# Shaping a nanobody against a Chryseobacterium SH3 domain-containing protein

Our target is an SH3 domain-containing protein from Chryseobacterium, possibly just one domain of it: MKYIYPKESNTNFIIQDSDGFTNLRKEKNSSSQILQKINTGEQVEVLDQNGDWWLVVSKEGKKGYVHKSRIKSE

Our starting binder is this nanobody: QVQLQESGGGLVEAGGSLRLSCLGSGLTSDLVWMGWFRQAPGKEREFVASIFANGRLLNYADSVKGRFTISRDNAKNTVYLQMSSLKPEDTAVYYCAGLSINVPLVWGQGTQVTVSS

The site includes target strands bearing Glu45, Leu47, Val57 and Lys63, a loop at Lys59 and Glu60, and the N-terminal stretch through Tyr5 and Ser9. All three of the nanobody's binding loops, CDR1, CDR2 and CDR3, touch it. Every structure and every effect on binding you will see is computed, not measured. Each trial alters the best design so far, which we call the current lead.

## CDR2 and the loops on either side

In the first trial, we change binder Phe52 to Trp, and the complex is predicted to form less readily. Phe52, in CDR2, lies against target Glu45, Val57, Ser58 and Lys59. With Trp, the binder cannot be placed reliably, so perhaps the larger ring does not fit.

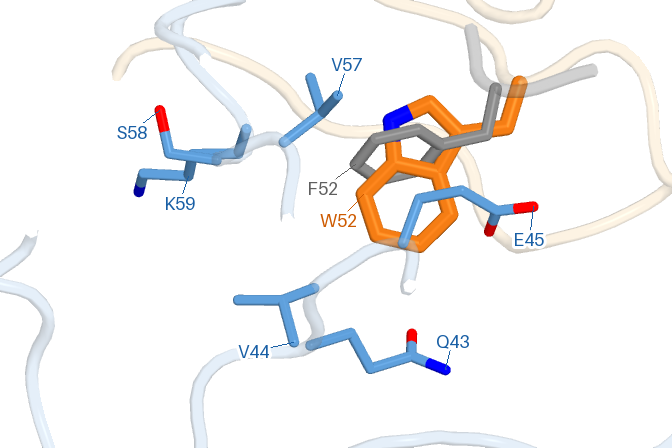
Binder Phe52 to Trp beside target Glu45, Val57 and Lys59, with the old side chain gray, the new one orange and target residues blue. Throughout, dashed lines are the polar contacts of just the one model drawn; the text follows the consensus of the predictions, so the two can differ.

With Asn54 to Asp and Ile101 to Val, the binder likely ranks below the current lead. Asn54 only grazes target Glu45, while Ile101, in CDR3, rests on target Leu47 and hydrogen-bonds through its backbone to Lys63. The variant's structure is uncertain. Asp may repel the glutamate, or Val may be too short, and we cannot separate the two.

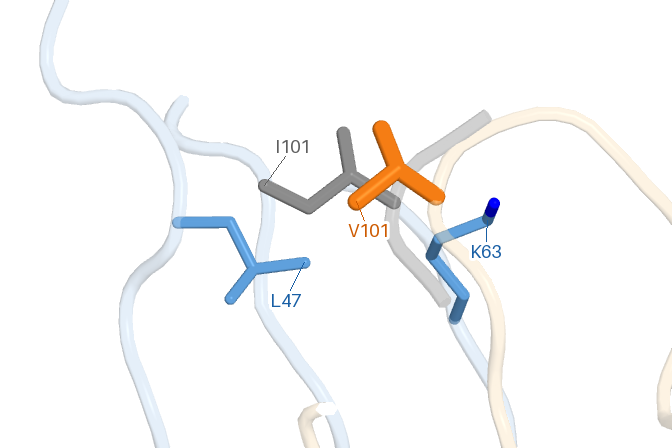
Ile101 to Val, overlaid on the earlier pose, with target Leu47 and Lys63.

The Phe52 to Asp mutant is expected to bind less avidly than the current lead. It trades the ring against target Val57 and Glu45 for a small acid, and no dependable pose emerges. Lost packing and repulsion from Glu45 are both plausible causes.

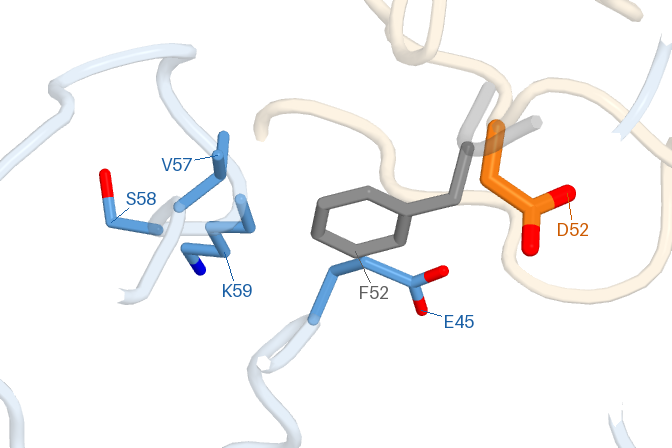
Phe52 to Asp, overlaid on the earlier pose, with target Glu45, Val57, Ser58 and Lys59.

Next comes a binder carrying Ala53 to Leu, Arg56 to Gly and Leu57 to Phe, which is predicted to underperform the current lead. In this stretch of CDR2, Ala53 has no lasting contact, Arg56 hydrogen-bonds to the backbone of target Ser9, and Leu57 leans on target Gln43. Glycine cannot make that side-chain bond, but without a trustworthy structure we cannot single out a cause.

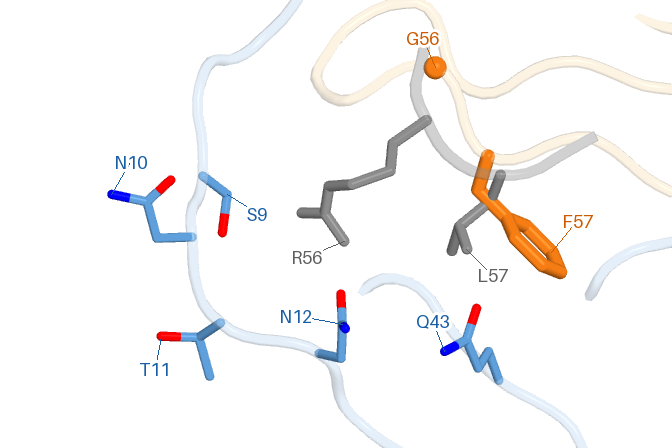
Arg56 to Gly and Leu57 to Phe, overlaid on the earlier pose, near target Ser9, Asn12 and Gln43.

The computed outcome of Leu27 to Phe, Ser50 to Gln and Ile101 to Leu is a loss. Binder Leu27, in CDR1, just brushes target Tyr3, Ser50 hydrogen-bonds to the backbone of target Lys59, and Ile101 sits on target Leu47. The new contacts are unclear, though Gln may be too long to preserve serine's bond.

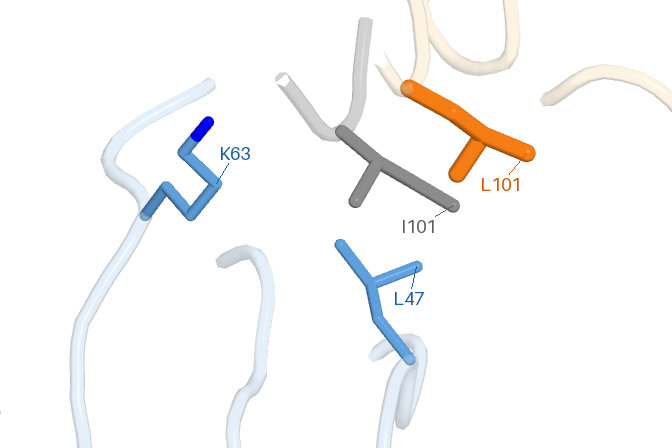
Ile101 to Leu, overlaid on the earlier pose, with target Leu47 and Lys63.

## CDR1 and the target's N-terminal tyrosines

Changing Ser29 to Ala and Ile101 to Tyr weakens predicted binding. Binder Ser29 touches target Tyr5, and Ile101 meets target Leu47. The variant finds no convincing placement, which could reflect the missing hydroxyl at 29 or the bulky ring at 101.

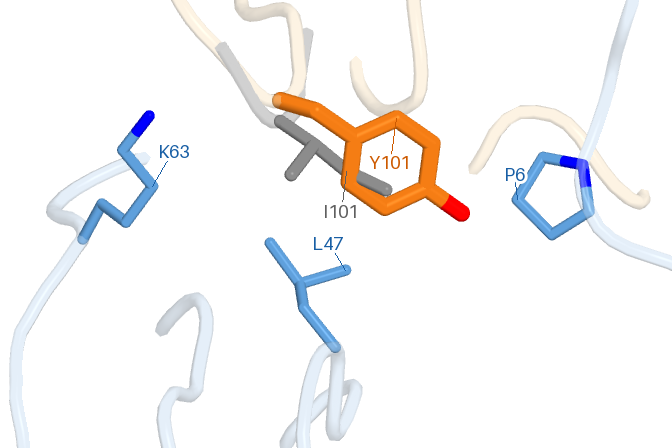
Ile101 to Tyr with target Pro6, Leu47 and Lys63.

If we change Thr28 to Val, Ser29 to His and Asn54 to Asp, the complex is expected to form less readily. Binder Thr28 skims target Tyr5, and Ser29 lies against it. We have no reliable new pose, but as in the second trial, an acid at 54 near target Glu45 is one suspect.

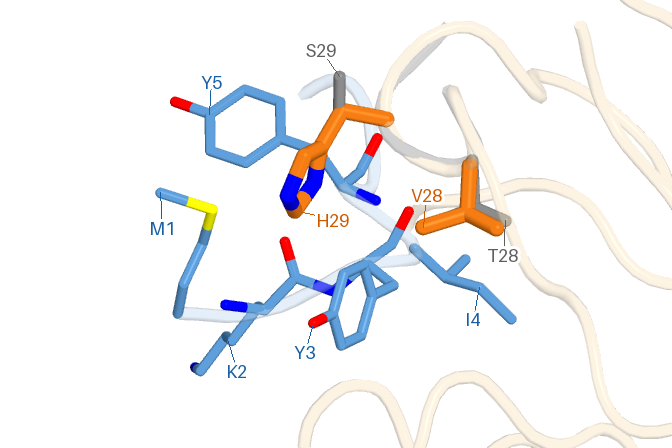
Thr28 to Val and Ser29 to His, overlaid on the earlier pose, along target Met1 through Tyr5.

## Around target Lys59

With Leu27 to Gly and Ser50 to Arg, the binder likely falls below the current lead. Leu27 has little contact with target Tyr3 to lose, although glycine could loosen CDR1. Arg may crowd the spot where the small Ser50 bonds to the backbone of target Lys59. Both are inferences, since the variant's pose is unresolved.

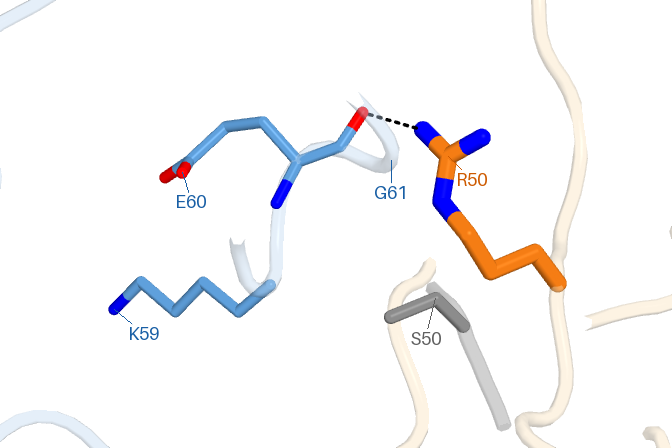
Ser50 to Arg with target Lys59, Glu60 and Gly61.

The mutant with Phe52 to Leu and Asn59 to Lys is predicted to bind less avidly. Both original binder residues touch the target's Lys59, and their replacements yield no credible pose. Leu offers less flat surface than Phe, and the new lysine would bring like charges together.

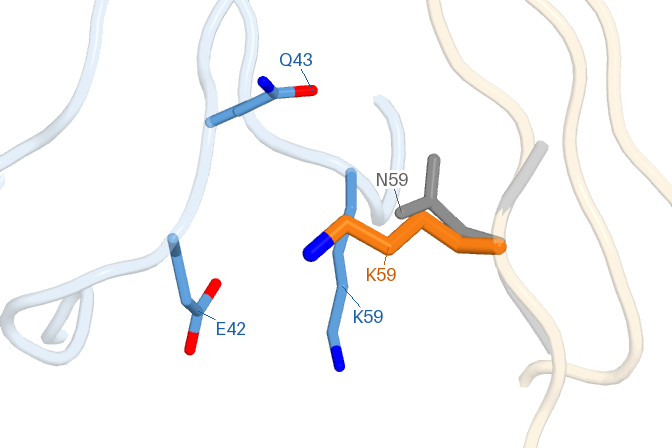
Binder Asn59 to Lys, overlaid on the earlier pose, with target Glu42, Gln43 and Lys59.

## Target Glu45 and its neighbours

Now consider Asn54 to Arg, which is predicted to outperform the current lead by a wide margin. Where Asn hardly reaches target Glu45, Arg forms a salt bridge with it. It also hydrogen-bonds to target Tyr5, Ser9 and the backbone of Pro6, and lies along that stretch, including Lys7. A long, positive side chain rich in hydrogen-bond donors seems well suited to joining the acid to the N-terminal loop. We carry Arg54 forward.

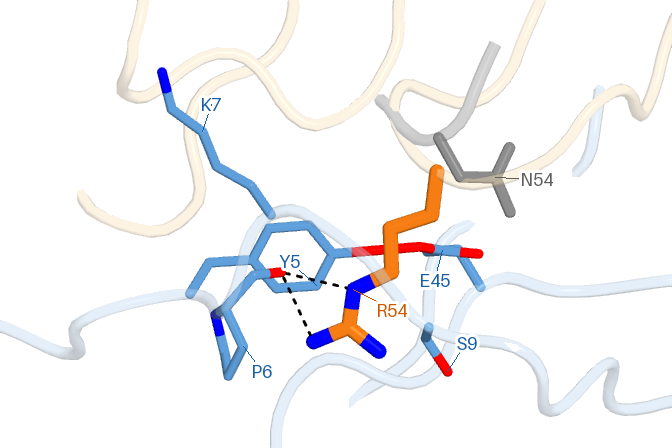
Asn54 to Arg with target Tyr5, Pro6, Lys7, Ser9 and Glu45.

The modelled result of Trp33 to Leu, Phe52 to Tyr and Leu99 to Ile is a large loss. These binder positions, one from each CDR, converge on target Val57. Trp33 also covers target Glu60 and Gly61 and hydrogen-bonds to the backbone of Lys59, which a leucine side chain cannot do. No clear pose survives, suggesting that this cluster matters, though we cannot say which member matters most.

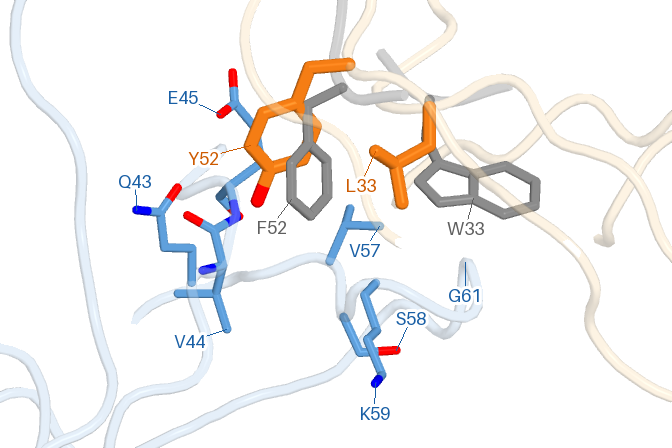
Trp33 to Leu and Phe52 to Tyr, overlaid on the earlier pose, around target Glu45, Val57 and Lys59.

## CDR3 at target Leu47 and Lys63

Changing Ser100 to Asn and Ile101 to Leu weakens computed binding. Binder Ser100 has a backbone hydrogen bond to target Lys63, which Asn scarcely touches. Leu101 keeps its own bond to Lys63 and its contact with target Leu47, but loses target Tyr3, which Ile reaches in the current lead. New contacts from binder Arg54 to target Glu8 and binder Leu57 to target Asn12 apparently do not compensate.

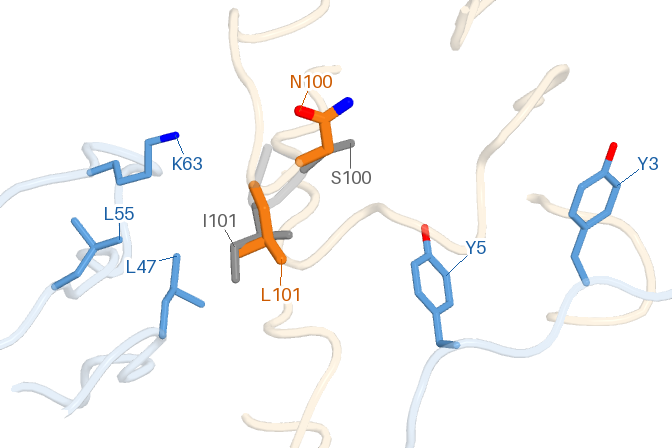
Ser100 to Asn and Ile101 to Leu with target Tyr3, Leu47 and Lys63.

If we change only Ile101 to Ala, the complex is predicted to form far less readily. The backbone bond to target Lys63 remains, but packing against Tyr3 and Leu47 disappears. In this lead, then, the hydrophobic reach of the side chain appears important.

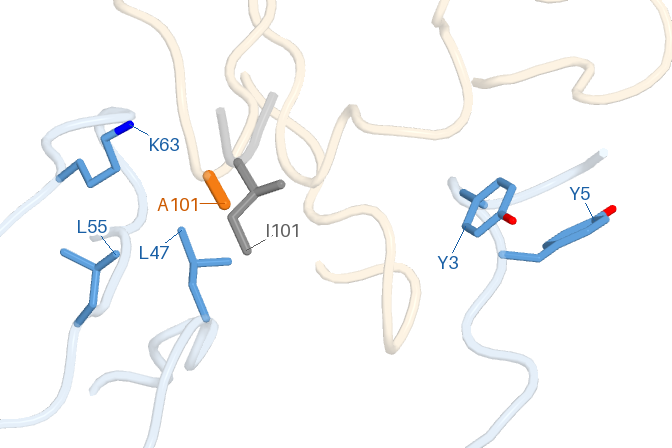
Ile101 to Ala with target Tyr3, Tyr5, Leu47 and Lys63.

## CDR2 at target Gln43

With Phe52 to Ile and Leu57 to Phe, the binder likely ranks far below the current lead. Phe52 spans target Val44, Glu45 and Val57 through Lys59, while binder Leu57 meets target Gln43. The variant cannot be positioned with confidence. Its loss fits a preference for Phe at 52, though the change at 57 may contribute.

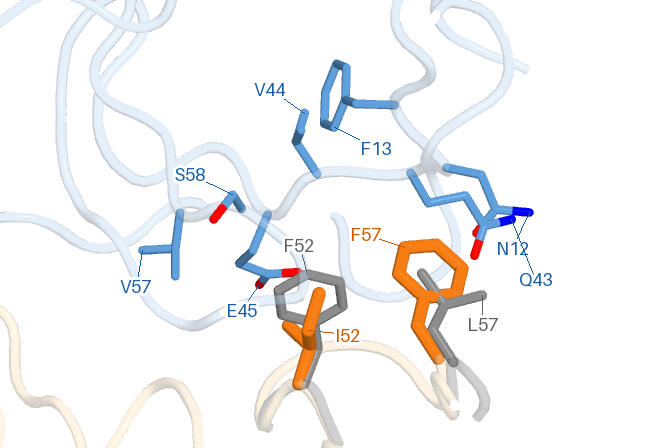
Phe52 to Ile and Leu57 to Phe with target Asn12, Gln43, Glu45 and Val57.

The mutant with Leu57 to Ala and Leu105 to Met is expected to bind more avidly than the current lead. Ala57 still touches target Gln43, and Met105, in CDR3, settles against target Gly61, which Leu only grazes. Flexible methionine may better reach the backbone that glycine leaves exposed, but neither change is tested alone. We keep both.

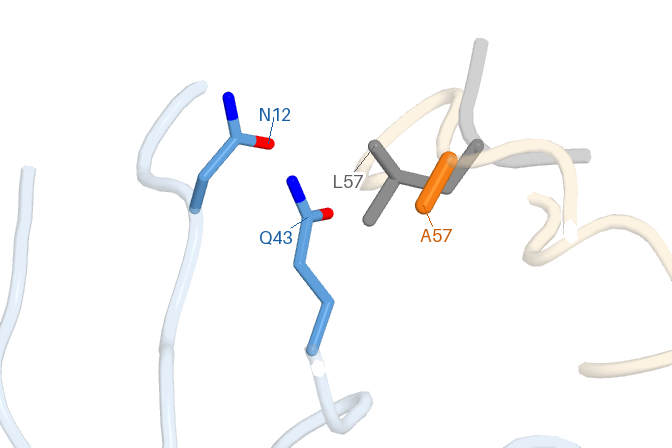
Leu57 to Ala with target Asn12 and Gln43.

Next is a binder carrying Gly55 to Asn and Ala57 to Tyr, which is predicted to outperform the current lead. Gly55 has no stable contact, whereas Asn hydrogen-bonds to target Asn12 and Gln43, a natural pairing of amides. Tyr57 maintains the packing on Gln43. Elsewhere, binder Arg54 gains bonds to the backbones of target Ser9 and Val46, Arg56 gains a salt bridge with target Glu8, and Phe52 loses target Val57. The credit may be shared, and both changes go forward.

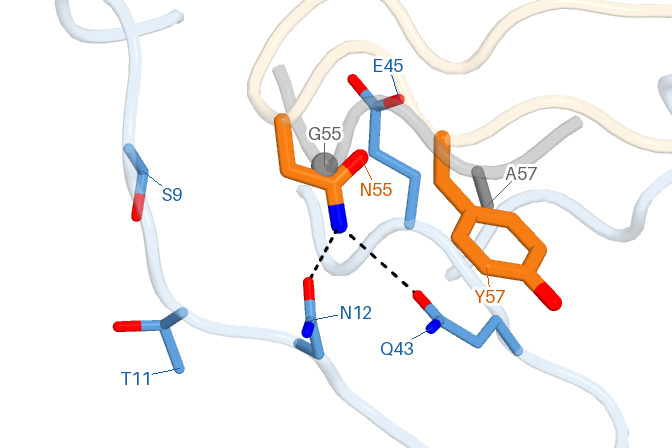
Gly55 to Asn and Ala57 to Tyr with target Ser9, Asn12 and Gln43.

## CDR3 from target Tyr3 to Val57

The computed outcome of Thr28 to Val, Ala53 to Leu and Ile101 to Ala is an improvement, and we keep all three. Binder position 28 has no steady contact either way, and 53 loses a backbone bond to target Glu45. Position 101 moves from target Tyr5 to Tyr3 and keeps its backbone bond to Lys63. Binder Phe52 regains target Val57. Arg54 recovers its salt bridge with Glu45 and bonds to the backbone of target Thr11, while the arginine contacts gained in the previous trial are lost.

Recall that Ala101 alone is very costly in an earlier lead. Here Ile is already off target Leu47, so there may be less to lose. Still, the contacts at the changed positions do not explain the gain.

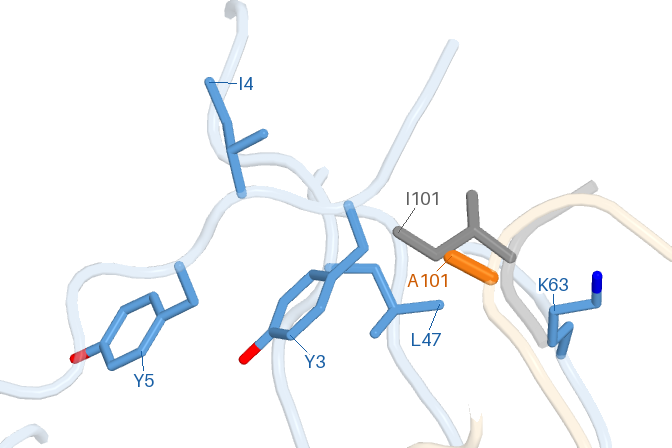
Ile101 to Ala with target Tyr3, Ile4, Tyr5, Leu47 and Lys63.

Changing Tyr57 to Gly, Leu99 to Tyr and Ser100 to Tyr greatly weakens predicted binding. Gly57 hardly reaches target Gln43, and Tyr100 loses the backbone bond to target Lys63, although Tyr99 retains leucine's contacts with target Val57, Gly61 and Lys63. The whole binder shifts: its Val32 moves from target Leu47 to Glu45, Phe52 leaves Val57, and Arg54 stops packing against Tyr5. Fresh packing of binder Leu53 on target Pro6 and Asn55 on target Asn12 seems too little to offset this.

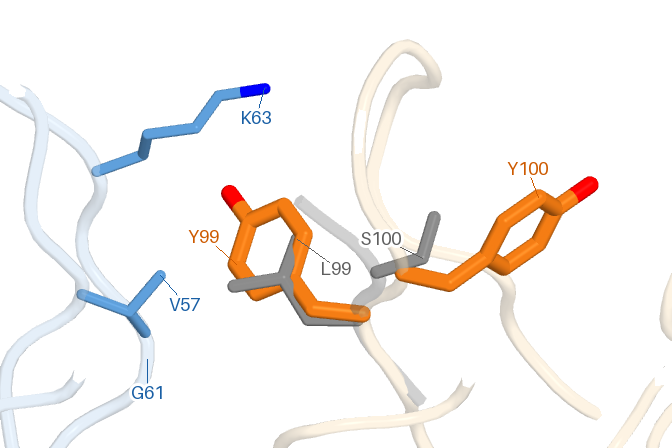
Leu99 to Tyr and Ser100 to Tyr, with the old binder overlaid on the new pose, beside target Val57, Gly61 and Lys63.

## The whole interface

The best design comes from the seventeenth trial and is predicted to bind far better than the start. Here is its sequence: QVQLQESGGGLVEAGGSLRLSCLGSGLVSDLVWMGWFRQAPGKEREFVASIFLRNRYLNYADSVKGRFTISRDNAKNTVYLQMSSLKPEDTAVYYCAGLSANVPMVWGQGTQVTVSS

It differs from the start by carrying Val28, Leu53, Arg54, Asn55, Tyr57, Ala101 and Met105.

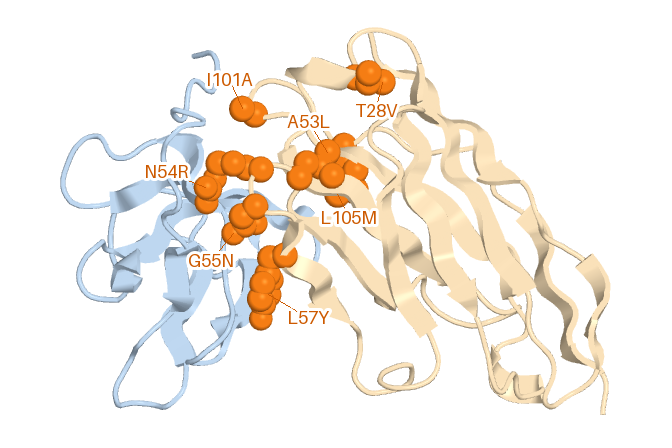
The final complex, with the target pale blue, the binder pale orange and side chains that differ from the start as orange spheres.

So what does this target want? Most clearly, the predictions favor Arg at binder position 54, linking target Glu45 to the N-terminal loop. That is the only gain we can assign to a single change. They also favor retaining the aromatic Trp33 and Phe52 and the aliphatic Leu99 around target Val57, with a small hydrogen-bonding Ser50 at the backbone of target Lys59.

At the edges, the favored combinations put an amide at binder position 55 beside target Asn12 and Gln43, a side chain at 57 that packs on Gln43, and Met105 against target Gly61. They keep the CDR3 backbone bonded to target Lys63. Binder position 101 depends on context: Ile is preferred where it reaches target Leu47, while Ala is accepted in the final setting.

The predictions argue against replacing binder Phe52. More tentatively, because these changes come in groups, they argue against an acid at 54, long side chains at 50, a positive charge at 59, and substitutions at 100 that cost the bond to target Lys63.